Scientist: The target is a DUF5675 domain-containing protein: MSQEQSGAPRHLILHRRYFSHGVFGVLCDEYGNDICKTIERPWKDNQPGISCVPAGEYDLIPHQSPKFGNVYALDAEQNGVTVFGPSQRTHILMHVANRVDQLEGCIAVGMEFGVLKNKHNQNVWAVLDSRTAFDQLMTFLGGQPARLIIKEA

The starting design is a 68-residue minibinder: RTYEEQLEGFTDADKSAEQLSLMARLDFLDEREERRRRAGDTEGADRDAAAQRELIRRITAILNFRFQ

How does it sit?

Colleague: All structures and outcomes here are computed, not measured. The binder's second and third helices lie against the target's strands and an adjoining loop. Helix 2 meets target H21, V115, K117, N123 and W125, while helix 3 covers target F19, F24 and F113 and reaches R17.

Scientist: What does K15→L do in helix 2?

Colleague: K15 only grazes target R17 and F19. Predicted binding is weaker with leucine. The variant cannot be placed reliably, so contacts offer no explanation.

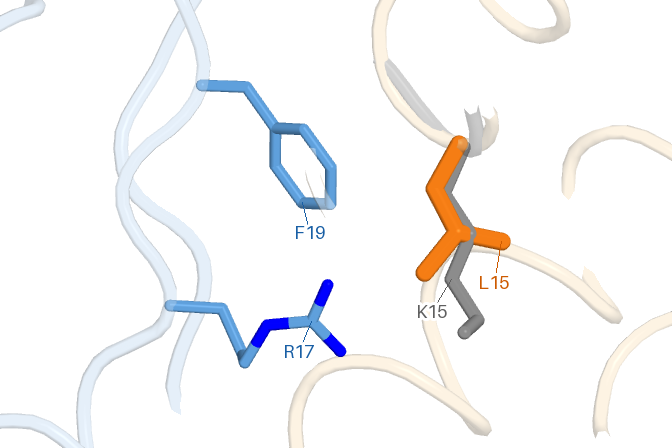
K15→L overlaid on the parent's pose near target R17 and F19, with the old side chain gray, the new orange and target residues blue. The close-ups each come from a single predicted structure, whose polar contacts are dashed; the text counts only contacts that most of the models share.

Scientist: And S16→E, next door?

Colleague: S16 hardly reaches target F19, S20 and H21. The modelled interaction gets much stronger, and this variant becomes the parent. Glutamate rests against target F19 and S20, hydrogen-bonding to the latter's side chain and backbone. Its extra reach probably anchors the loop. Binder Q19 also gains hydrogen bonds to target H21 and W125.

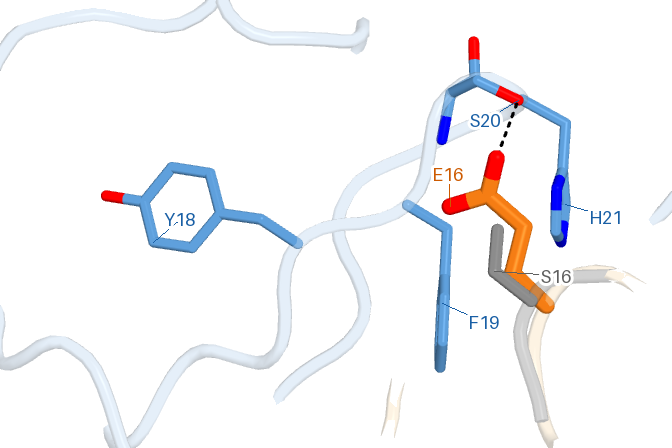
S16→E beside target F19, S20 and H21.

Scientist: What about L63→F in helix 3?

Colleague: L63 lies against target F24 and F113. The mutation is predicted to destabilize the complex greatly. Phenylalanine keeps both contacts and adds target W125, but binder Q19 loses its hydrogen bonds, suggesting that the ring crowds its neighbours.

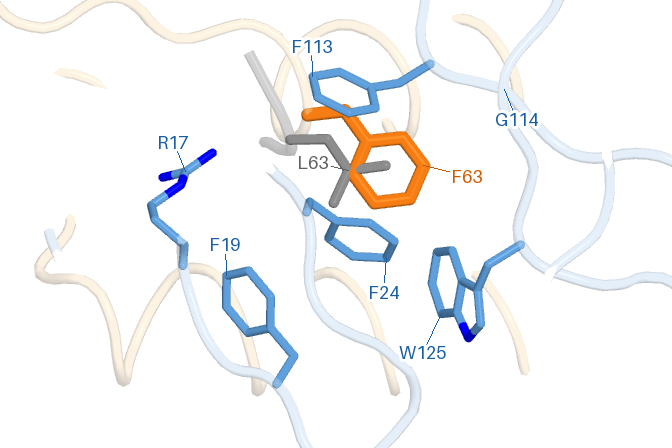
L63→F among target F24, F113 and W125.

Scientist: How does T60→R fare?

Colleague: T60 touches target F113. Predicted binding is about the same, so threonine stays. Arginine forms a salt bridge with target E112, hydrogen-bonds to the F113 backbone and contacts F113 and G114. The cost of ordering and desolvating it may cancel those gains.

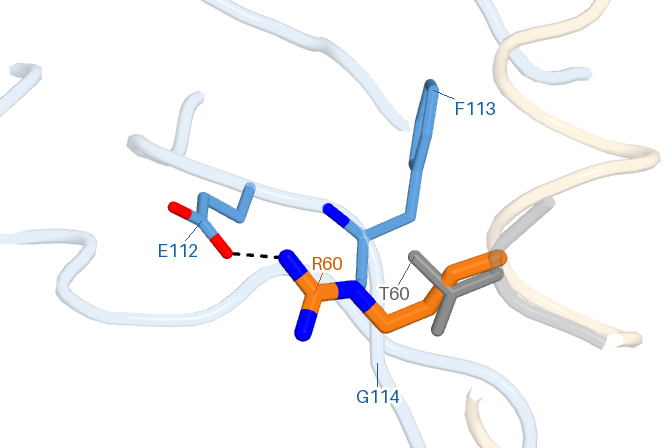
T60→R near target E112, F113 and G114.

Scientist: And I62→W?

Colleague: I62 has a backbone hydrogen bond with target R17. The predicted effect is strongly negative. Tryptophan meets target F19 and W125, apparently at the expense of binder E16, which loses its packing and its bond to the target S20 backbone.

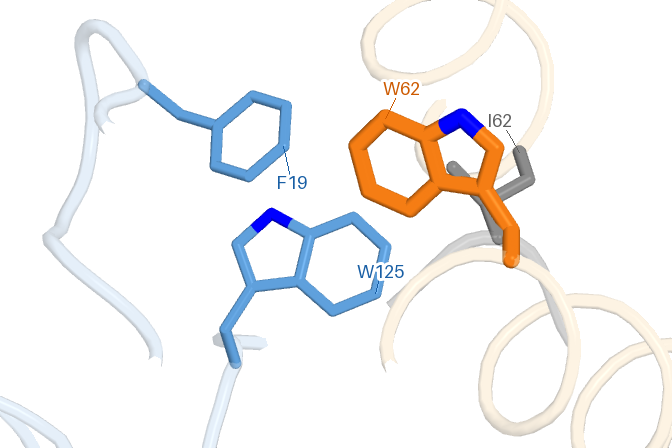
I62→W with target F19 and W125.

Scientist: What happens with F67→D, near the binder's tip?

Colleague: F67 spreads over target H15, R17, G25, V26 and F113. The modelled interaction hardly changes, and the parent keeps phenylalanine. Aspartate merely brushes target R17; attraction between their charges might offset the lost packing.

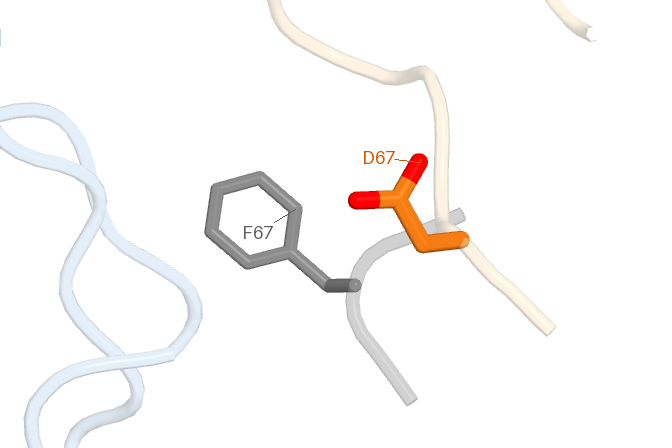
F67→D, with the parent overlaid on the variant's pose.

Scientist: And its neighbour, R66→L?

Colleague: R66 makes only glancing contact with target R17. Predicted binding is stronger, and leucine is carried forward. It packs against target R17 and F19 and makes a backbone hydrogen bond with R17, which also gains a salt bridge to binder D12. Removing a like charge probably helps, although some hydrogen bonds elsewhere are lost.

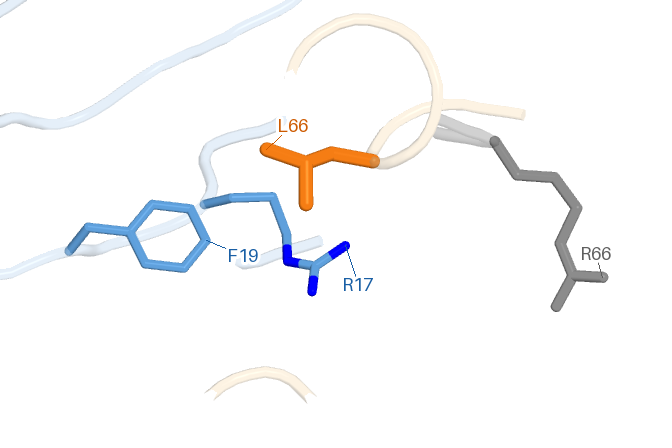
R66→L near target R17 and F19, with the parent overlaid on the variant's pose.

Scientist: What does L66→F do there?

Colleague: It replaces the leucine lying on target R17 and F19, and the modelled interaction gets weaker. Phenylalanine touches both but loses the backbone hydrogen bond, perhaps because its bulk shifts the helix end.

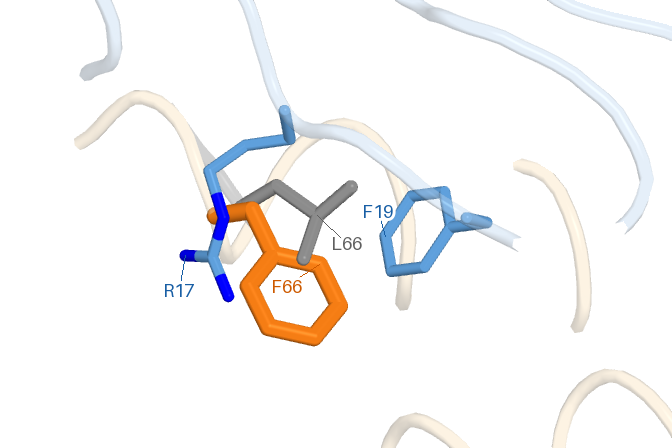
L66→F beside target R17 and F19.

Scientist: Back in helix 2, what about Q19→Y?

Colleague: Q19 leans on target H21 and hydrogen-bonds to W125. Predicted binding is far weaker. Tyrosine contacts both without that bond, and binder L20 loses touch with target W125. A slim polar side chain seems to fit better.

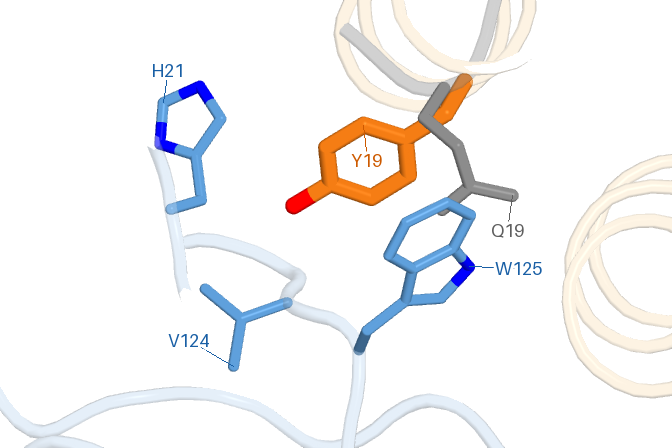
Q19→Y near target H21, V124 and W125.

Scientist: How about L63→V?

Colleague: The parent's leucine sits on target F24 and F113. Valine is predicted to destabilize the complex severely. It still touches both, but being shorter and branched near the backbone, it probably fills the space less well.

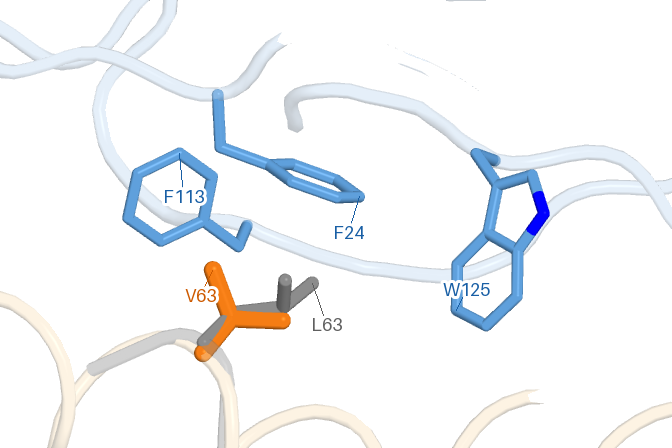
L63→V among target F24, F113 and W125.

Scientist: And D30→W?

Colleague: D30, in helix 2, forms a salt bridge with target K117. The predicted effect is negative. Tryptophan lies against target K117 and N121, which apparently cannot make up for the charge pair.

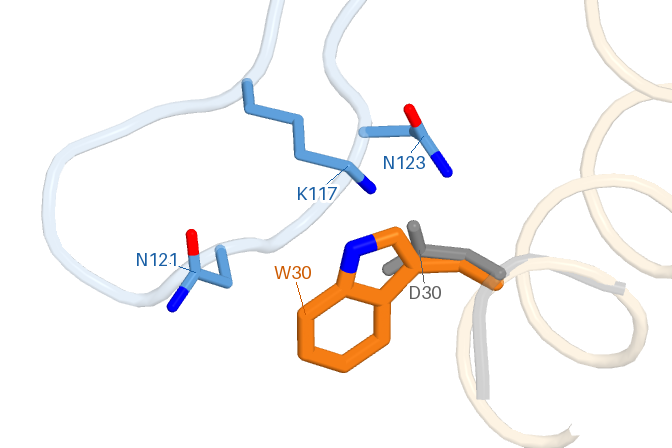
D30→W near target K117, N121 and N123.

Scientist: What comes of I59→M?

Colleague: I59, in helix 3, contacts target V115. Predicted binding is essentially unchanged, so isoleucine remains. Methionine also reaches target W125, while binder Q19 and L20 lose their hold on that ring, possibly an even trade.

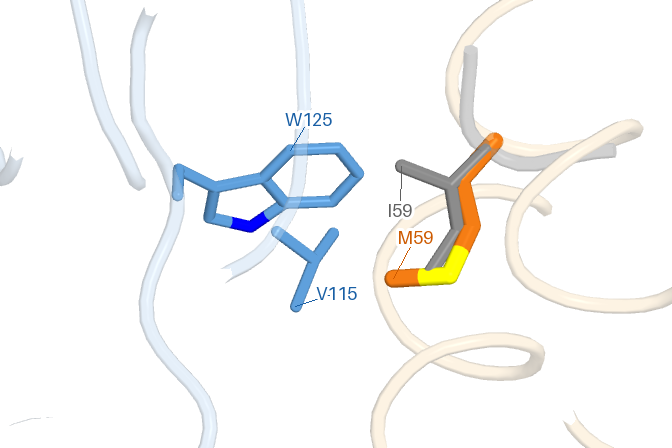
I59→M with target V115 and W125.

Scientist: And T60→M?

Colleague: In this parent, T60 just skims target F113 and G114. The predicted effect is neutral, and methionine is not kept. It packs against both, so added contact alone seems insufficient here.

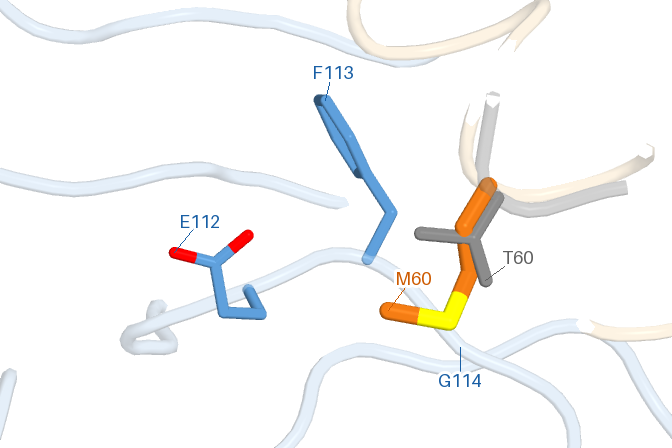
T60→M near target E112, F113 and G114.

Scientist: What does I59→F do?

Colleague: Again the isoleucine on target V115 is replaced. The modelled interaction gets weaker. Phenylalanine touches target F24, G114, V115 and W125. Binder Q19 and L20 lose the same contacts as with methionine, so the difference may lie in accommodating a rigid ring.

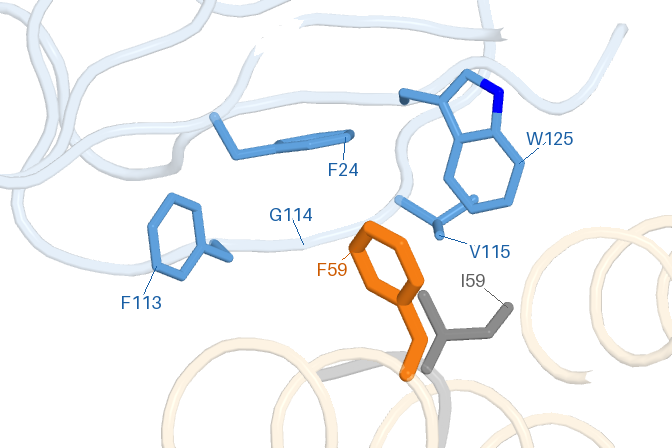
I59→F among target F24, G114, V115 and W125.

Scientist: How does L26→N fare?

Colleague: L26, in helix 2, rests on target V115 and N123. Predicted binding holds about level, and the parent stands. Asparagine scarcely reaches either, suggesting that this packing contributes little.

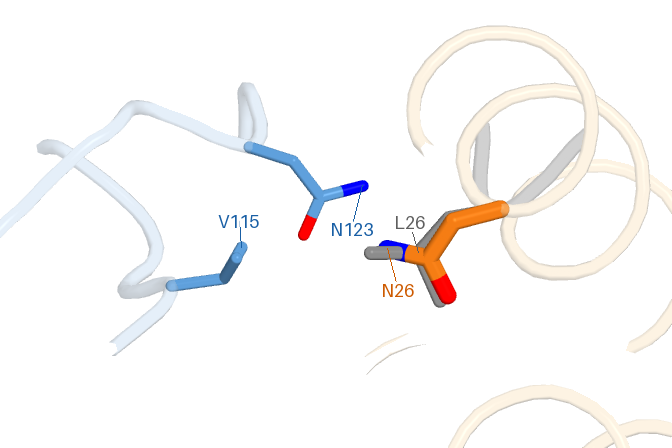
L26→N beside target V115 and N123.

Scientist: And D12→A?

Colleague: D12, in the same helix, supplies the salt bridge to target R17. Predicted binding becomes much weaker. Alanine makes no lasting target contact, and the missing charge pair is the likely cause.

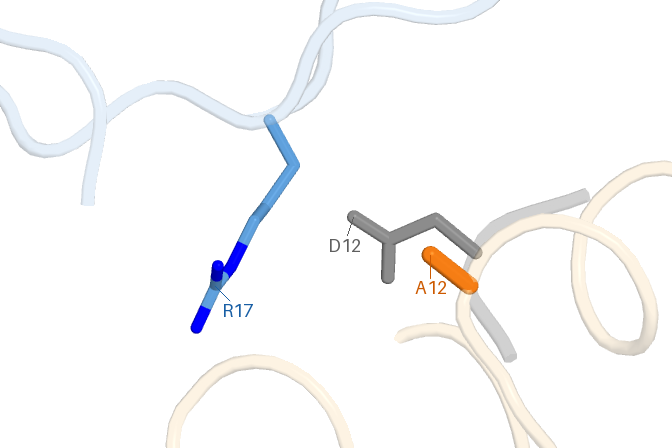
D12→A near target R17.

Scientist: What about F67→K?

Colleague: F67 now covers target R17, F24, G25, V26 and F113. The predicted effect is large and negative. Lysine gives up that packing for a salt bridge with target D34. Since aspartate is tolerated in an earlier parent, positive charge near target R17 may be the problem.

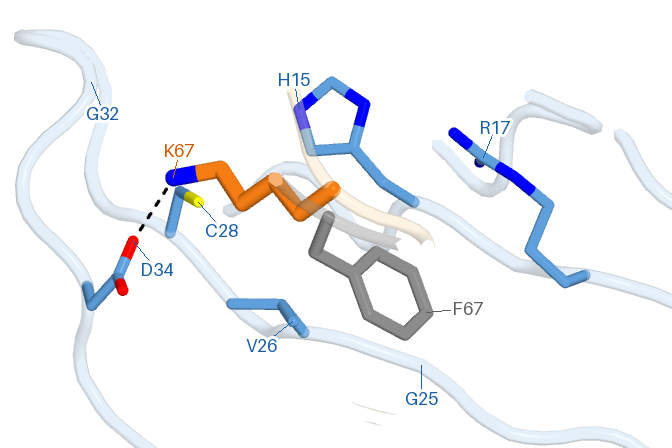
F67→K with target R17, G25, V26 and D34.

Scientist: And T60→V?

Colleague: Threonine lightly touches target F113 and G114. Valine is predicted to stabilize the complex and joins the parent. It packs against target F113. Arginine and methionine do too, so the benefit may come from a compact nonpolar group with little flexibility to lose.

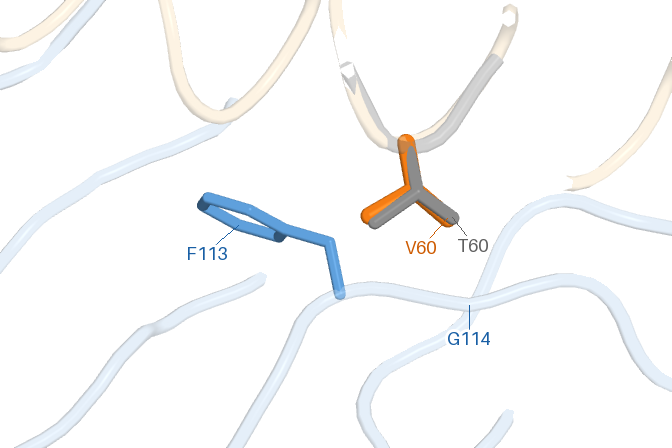
T60→V beside target F113 and G114.

Scientist: What happens with N64→V?

Colleague: N64, in helix 3, is just within reach of target K37, E112 and F113. The modelled interaction stays much the same, and asparagine is retained. Valine only grazes target F113, so this position seems peripheral.

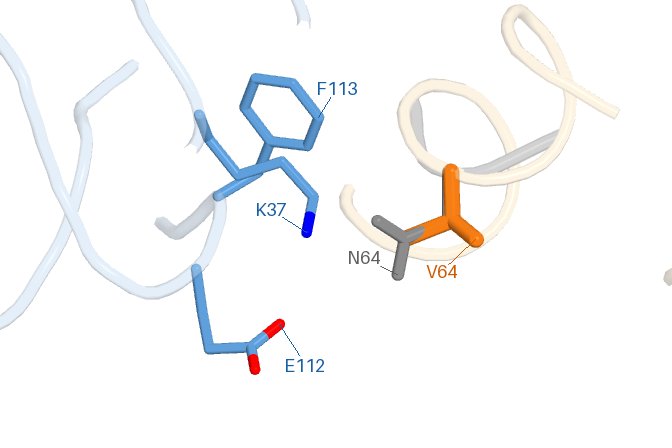
N64→V near target K37, E112 and F113.

Scientist: Which design ranks best overall?

Colleague: The one carrying S16→E, R66→L and T60→V. Its predicted binding is far stronger than the starting design's, and its interface is modelled with confidence. Its sequence is: RTYEEQLEGFTDADKEAEQLSLMARLDFLDEREERRRRAGDTEGADRDAAAQRELIRRIVAILNFLFQ

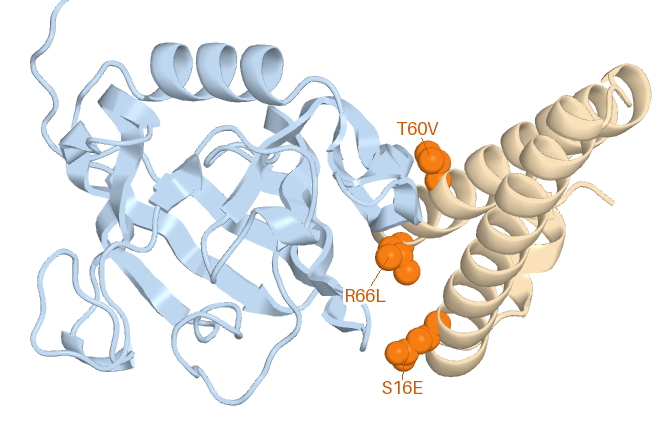
The final complex, with the target pale blue, the binder pale orange and the side chains changed from the start as orange spheres.

Scientist: So what does this target want from a binder?

Colleague: On helix 2, the predictions favor polar anchors: D12 paired with target R17, E16 bonded to target S20, Q19 to target W125, and D30 paired with target K117. Binder L20, M23 and D27 also make contact, though no variant tests them.

On helix 3, they favor closely sized nonpolar side chains: isoleucine or methionine at 59 against target V115, valine at 60 against target F113, leucine at 63 against target F24 and F113, and leucine at 66 against target R17 and F19. Binder positions 26 and 64 look more forgiving, and 67 accepts phenylalanine or aspartate.

They disfavor positive charge at binder positions 66 and 67, leucine at 15, shortening D12 or L63, and the aromatic replacements at 19, 30, 59, 62 and 63, or for leucine at 66, even where the ring touches more of the target.